# Fitting a minibinder to a Streptomyces carrier domain

The surface covered on the target, a carrier domain-containing protein from Streptomyces, has three parts: an exposed serine, a hydrophobic patch and an acidic rim. A 71-residue minibinder lays its first two helices across them.

Target sequence: MKVSTQDQVAEVWRELLELDAVAVDQDFFELGGHSMLAVQVLYRLTEVTGVELALEDFFELGTIEEVAAELDRQRADRPAAELVFEGEL

Starting binder: PSREELRDYARLFIEIIRKLLRRKNLERTRKPIDTFVADIEELLEIVGDEELERAYREVYEDYRRFKRRIQ

Co-folded model of the target and the binder:
Amino acid sequence: MKVSTQDQVAEVWRELLELDAVAVDQDFFELGGHSMLAVQVLYRLTEVTGVELALEDFFELGTIEEVAAELDRQRADRPAAELVFEGEL
Amino acid sequence: PSREELRDYARLFIEIIRKLLRRKNLERTRKPIDTFVADIEELLEIVGDEELERAYREVYEDYRRFKRRIQ
């Protein structure tokens, strides 16, 4: 099974919050996140996904599913090149 | 973490708060903002840096306005 962006984000959440499972619609700060950990999560996400979210966007989104959706949008918008994705744009 | 590292975190937190206060979706930004404000106030007590306290005070006035708006 291929790893989705949502699965990548969930793995980062589980790893850094030290949780066995997380719901994709639970807010990072509701799960026990704090400010320094949130910064570490953002750096980890950039490393894993290759997409650098703006700090204020990350914190406004707040959940795994919203962060993953935004990462997917930025991947699609960043075709430097004129890349052709599955869909026609 | 060293005192220098704590100062770097304090600068970063002040900037994050400032940026979040400018976002339009207040329902989504309230909890992150409150969290960073609580953490920066603790951090400033440890560091005791007048320049950082002054920078935070400017952001704090904007934070007070934000809190009144969301009641």

All structures and outcomes here are model predictions, not laboratory findings. Each step mutates the incumbent, the best binder so far, and is judged against it.

## The rim and the patch

Problem: What does Phe13→Met/Lys19→Arg/Lys31→Gln/Asp39→Glu do to the starting binder?

Solution: Predicted affinity decreases. Originally, Phe13 rests against target Ser35 and Met36, and Asp39 hydrogen-bonds to that serine. Disturbing either may matter, but the variant cannot be placed reliably and no mutation can be singled out.

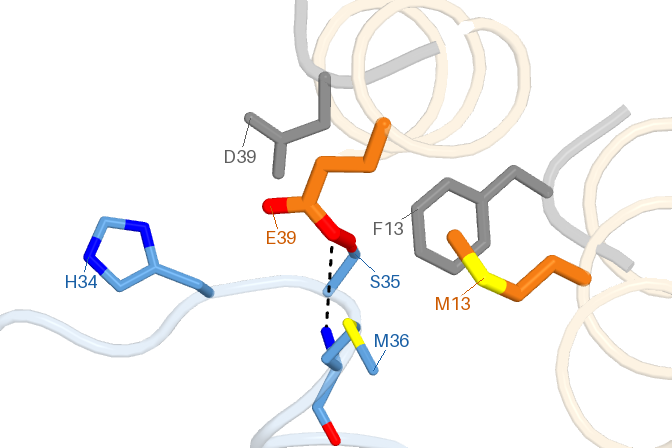
Asp39→Glu/Phe13→Met, with old side chains gray, new ones orange, and target His34, Ser35 and Met36 blue. Dashes in these pictures mark polar contacts in a single prediction; a bond that most other predictions lack is treated as absent in the text.

Problem: How does Arg28→Gln fare on helix 2?

Solution: It scores below the incumbent. Arginine forms a salt bridge with target Glu66 and hydrogen-bonds to the target's Leu61 backbone. The variant's pose is uncertain, but glutamine plausibly lacks the necessary charge and reach.

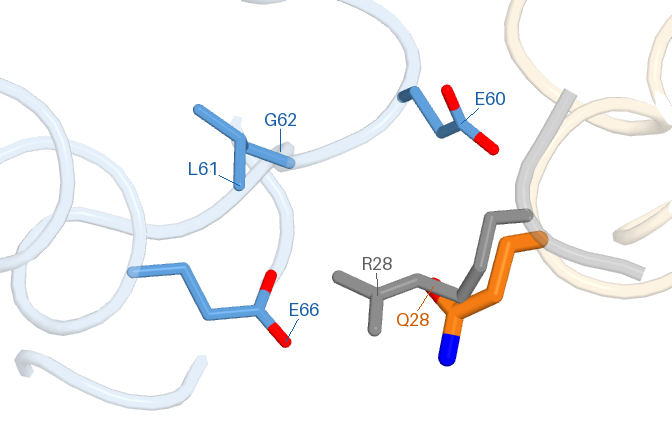
Arg28→Gln beside target Glu60, Leu61 and Glu66.

Problem: What follows from Lys31→Ala/Phe36→Met, on the same helix?

Solution: Predicted affinity increases, and both mutations are kept. Lys31 only grazes the target, and alanine makes no lasting contact. At 36, methionine retains target Phe59 but leaves target Ser35, while binder Phe13 gains target Val39 and Leu55. A flexible side chain may let the helices settle, though neither mutation is tested alone.

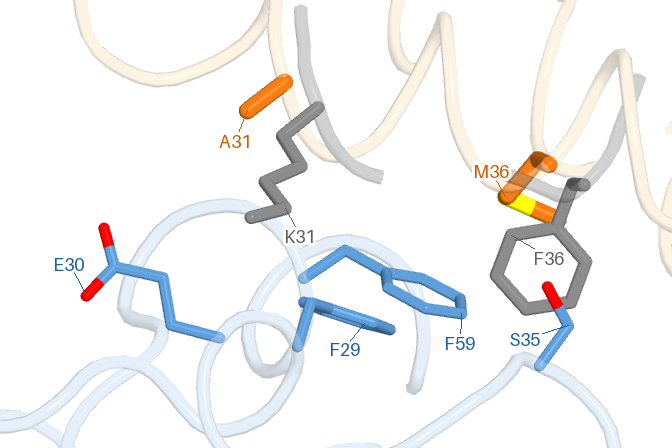
Phe36→Met/Lys31→Ala with target Phe29, Glu30, Ser35 and Phe59.

Problem: What does Leu12→Arg do on helix 1?

Solution: It is predicted to impair binding. Leucine sits against target Leu55, which arginine merely brushes, and binder Lys19 loses its salt bridge to target Glu56. A nonpolar side chain seems better suited here.

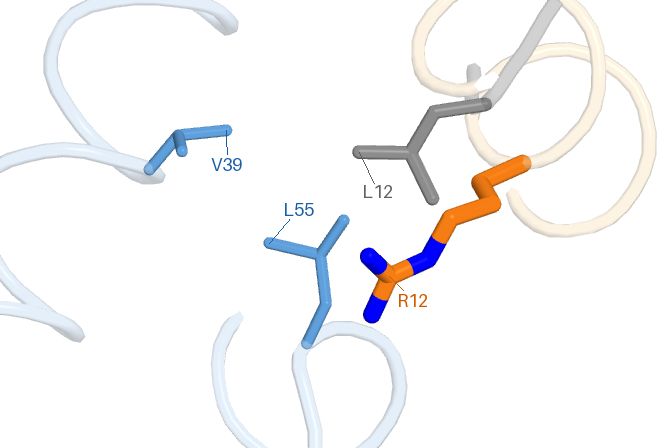
Leu12→Arg near target Val39 and Leu55.

Problem: And one turn along, Ile16→Lys?

Solution: A far weaker binder is expected. Isoleucine contacts target Leu55, Glu56 and Phe59. With lysine no dependable pose emerges; burying a charge among hydrophobic groups probably costs more than the nearby glutamate repays.

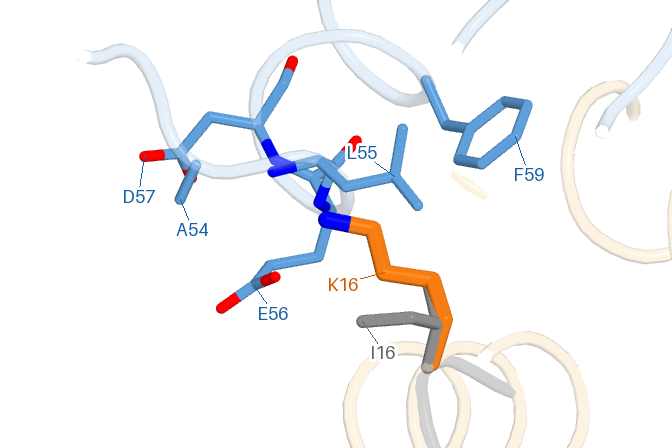
Ile16→Lys overlaid on the earlier pose, with target Leu55, Glu56 and Phe59.

Problem: How does Leu20→Val/Asp39→Tyr, spanning both helices, compare?

Solution: It scores far below the incumbent. Leu20 lies against target Glu56 and Phe59, while Asp39 bonds to target Ser35. Valine may fall short or tyrosine may crowd the serine, but without a trustworthy structure the cause stays open.

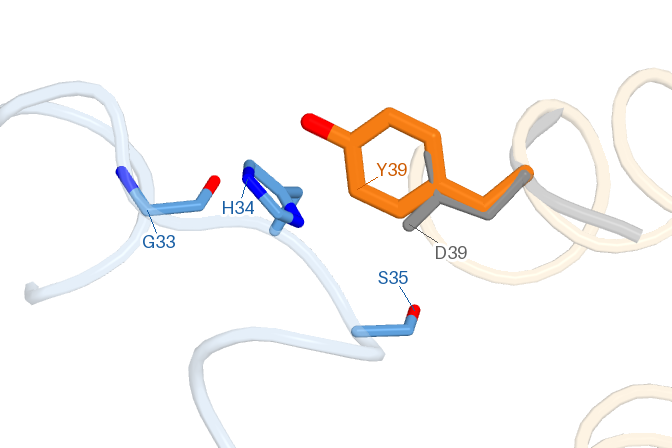
Asp39→Tyr overlaid on the earlier pose, with target Gly33, His34 and Ser35.

Problem: What happens with Arg23→Phe, facing the rim?

Solution: Predicted affinity decreases sharply. Salt bridges to target Asp57 and Glu60 give way to simple packing against Glu60. An aromatic ring cannot balance those charges, which likely explains the loss.

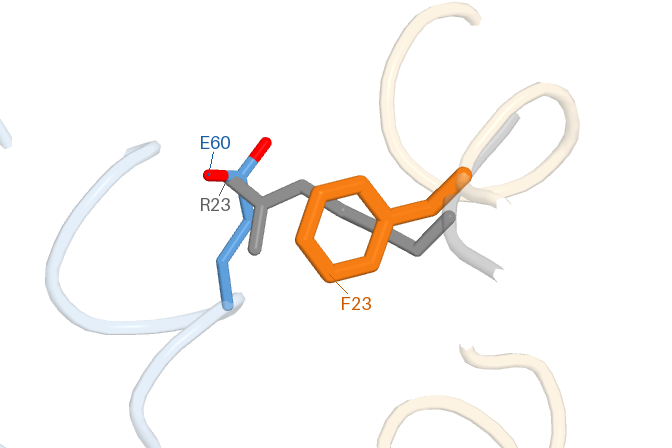
Arg23→Phe beside target Glu60, with the old binder laid onto the new pose.

## The serine and its surroundings

Problem: What does removing one methyl group, through binder Thr35→Ser, do?

Solution: It is predicted to improve binding greatly, giving a new incumbent. Serine keeps threonine's contact with target Phe29 and adds a hydrogen bond to the backbone of target Ser35, as binder Asp39 gives one up. Binder Asn25 also gains a bond to target Glu60. The smaller side chain may let its hydroxyl approach the backbone more easily.

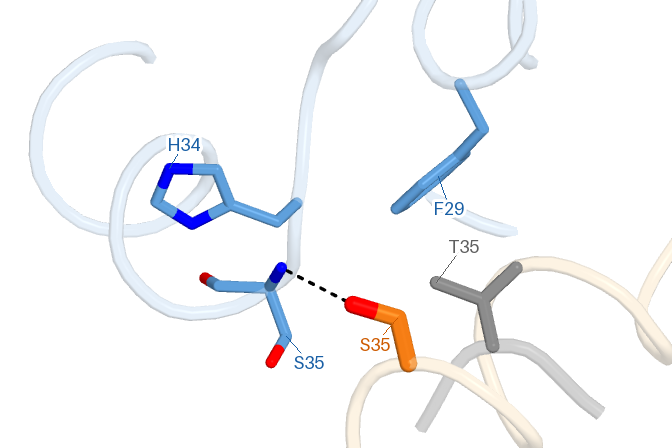
Thr35→Ser with target Phe29, His34 and Ser35.

Problem: Where does Ile16→Thr/Pro32→Ala/Leu43→Phe/Tyr60→Lys land?

Solution: It scores above the incumbent and replaces it. Thr16 and Ala32 keep their predecessors' partners, Phe43 newly reaches target Met36, and binder position 60, on helix 3, stays off the interface. The extra packing may help, as may removing a proline from a helix, but the contributions cannot be separated.

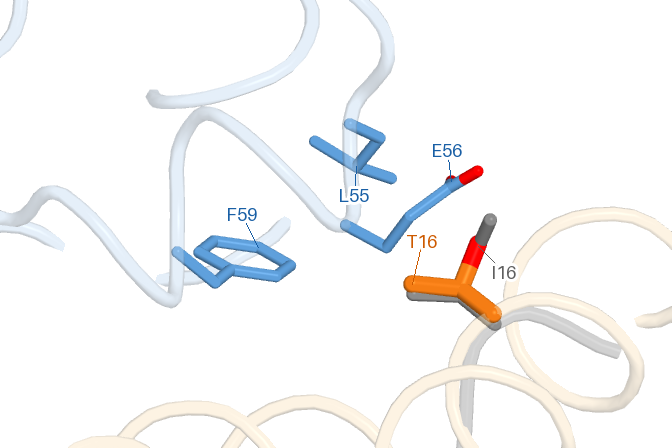
Ile16→Thr against target Leu55, Glu56 and Phe59.

## Across the two helices

Problem: What comes of Tyr9→Ser/Phe13→Asn/Lys19→Arg/Leu20→Lys, all on helix 1?

Solution: The set is predicted to be severely damaging. In the incumbent, Tyr9, Phe13 and Leu20 together cover target Met36, Val39, Leu55 and Phe59. The variant has no convincing placement, probably because polar replacements dismantle this hydrophobic face.

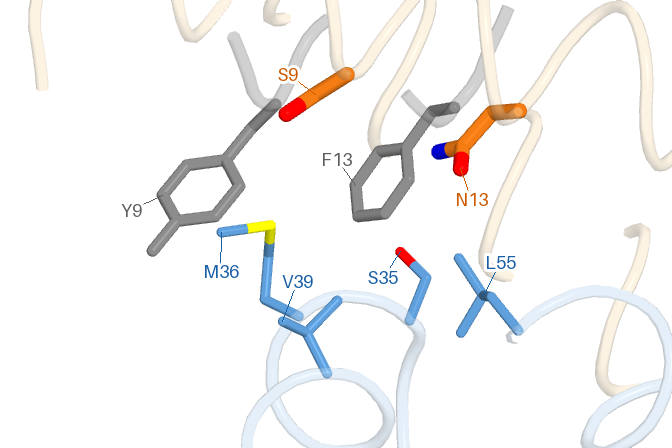
Phe13→Asn/Tyr9→Ser with target Ser35, Met36, Val39 and Leu55.

Problem: What about Leu20→Tyr/Asp39→Gln?

Solution: Predicted affinity decreases steeply. Both residues keep their partners and add backbone hydrogen bonds, tyrosine to target Glu56 and glutamine to target Met36. However, binder Thr16 loses target Phe59, and binder Ser35 loses one bond to the target serine. The larger residues may gain contacts at their neighbours' expense.

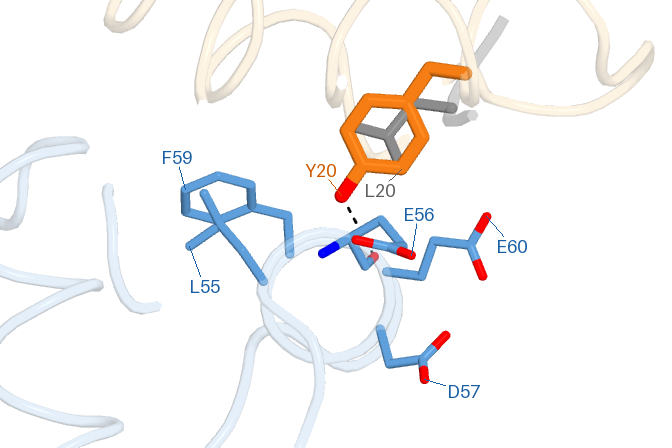
Leu20→Tyr among target Glu56, Phe59 and Glu60.

Problem: How does the binder respond to Leu12→Ile/Lys19→Arg/Arg28→Tyr/Ser35→Leu?

Solution: It is expected to be a much weaker binder. Arg19 preserves the salt bridge to target Glu56, but Tyr28 forfeits the one to target Glu66, and Ile12 hardly reaches target Leu55. Binder positions 35 and 39 both lose their hydrogen bonds to target Ser35. Any of these losses could contribute.

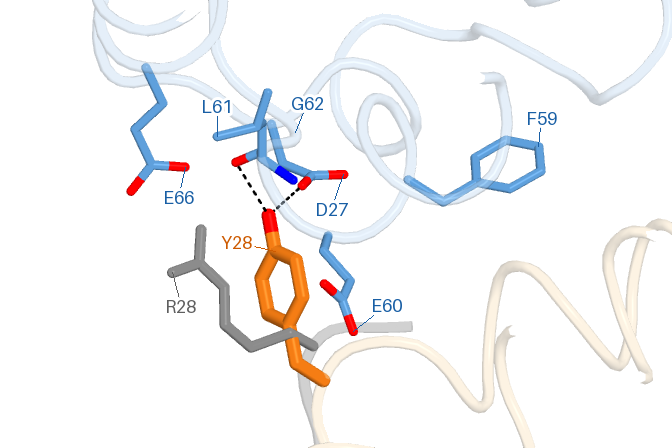
Arg28→Tyr with target Asp27, Glu60, Leu61 and Glu66.

## Around target Phe59 and Leu55

Problem: What does Leu20→Glu do by itself?

Solution: It is predicted to impair binding. Glutamate still touches target Glu56 but loses target Phe59 and approaches target Glu60. Lost packing and repulsion between like charges are the likely costs.

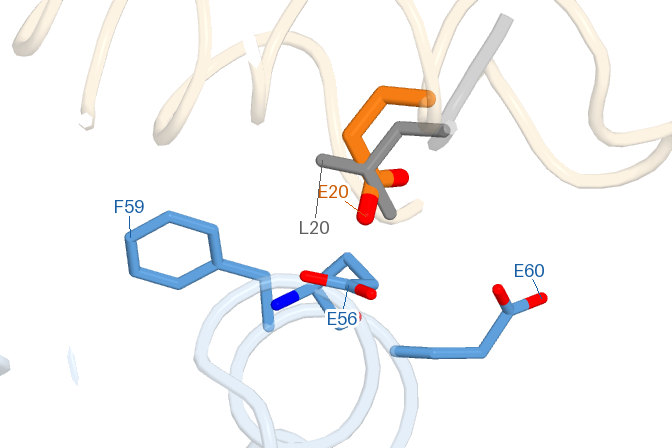
Leu20→Glu near target Glu56, Phe59 and Glu60.

Problem: And binder Met36→Glu, on helix 2?

Solution: This scores far below the incumbent. Methionine now nestles against target Ser35 and Phe59. No reliable complex is modelled with glutamate, whose carboxylate presumably resists shedding water beside the aromatic ring.

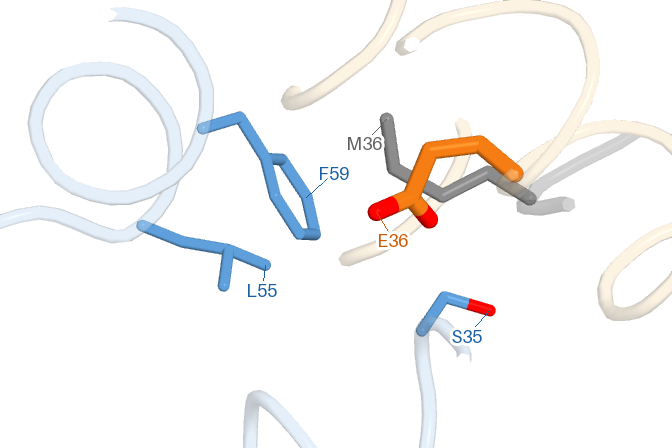
Met36→Glu overlaid on the earlier pose, with target Ser35, Leu55 and Phe59.

Problem: What is the effect of Leu12→Met?

Solution: It is predicted to be tolerated, scoring about level, so the incumbent stays. Methionine contacts target Leu55 as leucine does, suggesting that either nonpolar chain serves.

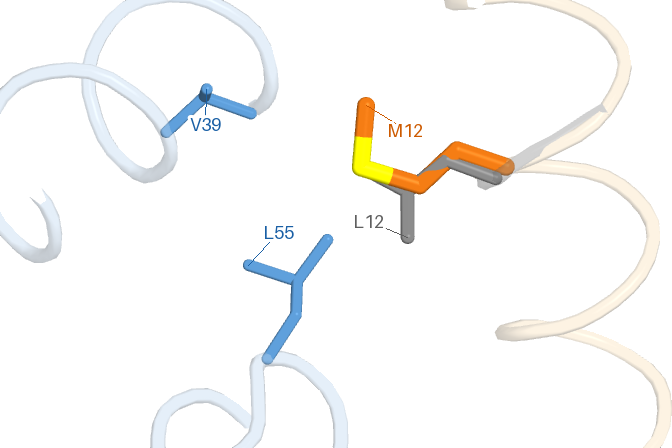
Leu12→Met beside target Val39 and Leu55.

Problem: How does Tyr9→Arg/Asn25→Ser/Arg28→Glu/Ala31→Phe fare?

Solution: Predicted affinity decreases. Positions 9, 25 and 31 retain target Met36, Glu60 and Phe29, respectively. Glu28 loses arginine's backbone hydrogen bonds and its salt bridge to target Glu66, making charge reversal the leading suspect, though it is not isolated.

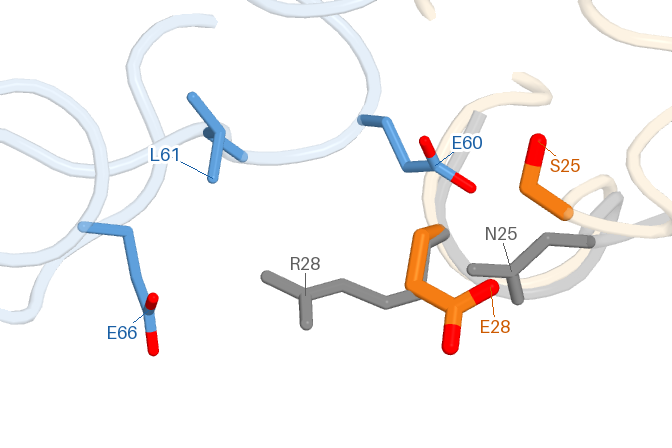
Arg28→Glu/Asn25→Ser with target Glu60, Leu61 and Glu66.

## The whole interface

The best design carries Lys31→Ala/Phe36→Met, Thr35→Ser and Ile16→Thr/Pro32→Ala/Leu43→Phe/Tyr60→Lys. It scores far above the start, with a confidently predicted interface.

Final binder: PSREELRDYARLFIETIRKLLRRKNLERTRAAIDSMVADIEEFLEIVGDEELERAYREVKEDYRRFKRRIQ

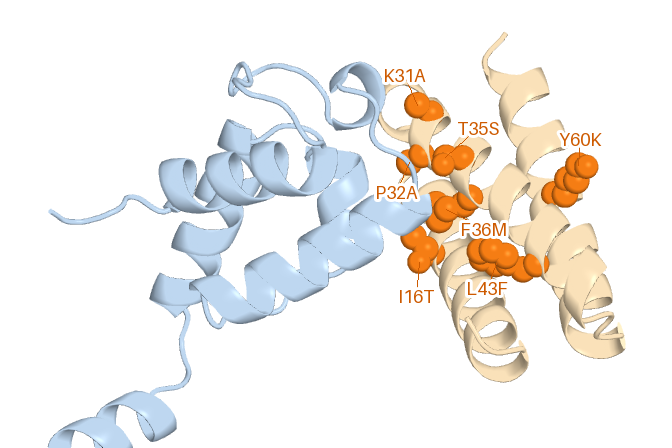
The final complex, with the target pale blue, the binder pale orange and mutated side chains as orange spheres.

Over the hydrophobic patch, the predictions favor nonpolar binder residues: Phe13, Leu20 and Met36, with leucine or methionine at 12 and isoleucine or the uncharged threonine at 16. Ala31, Ala32 and Phe43 fit, although, like Met36, they arrive only in combinations.

At the acidic rim, they favor binder arginines at 23 and 28, pairing with target Asp57, Glu60 and Glu66. At the target serine, they favor small hydrogen-bonding partners, most clearly binder Ser35, accompanied by Asp39.

They argue against removing either arginine and against the charges tried at binder positions 12, 16, 20 and 36. Bulkier residues at 20, 35 and 39 also look unfavorable, though that evidence comes only from combined mutations.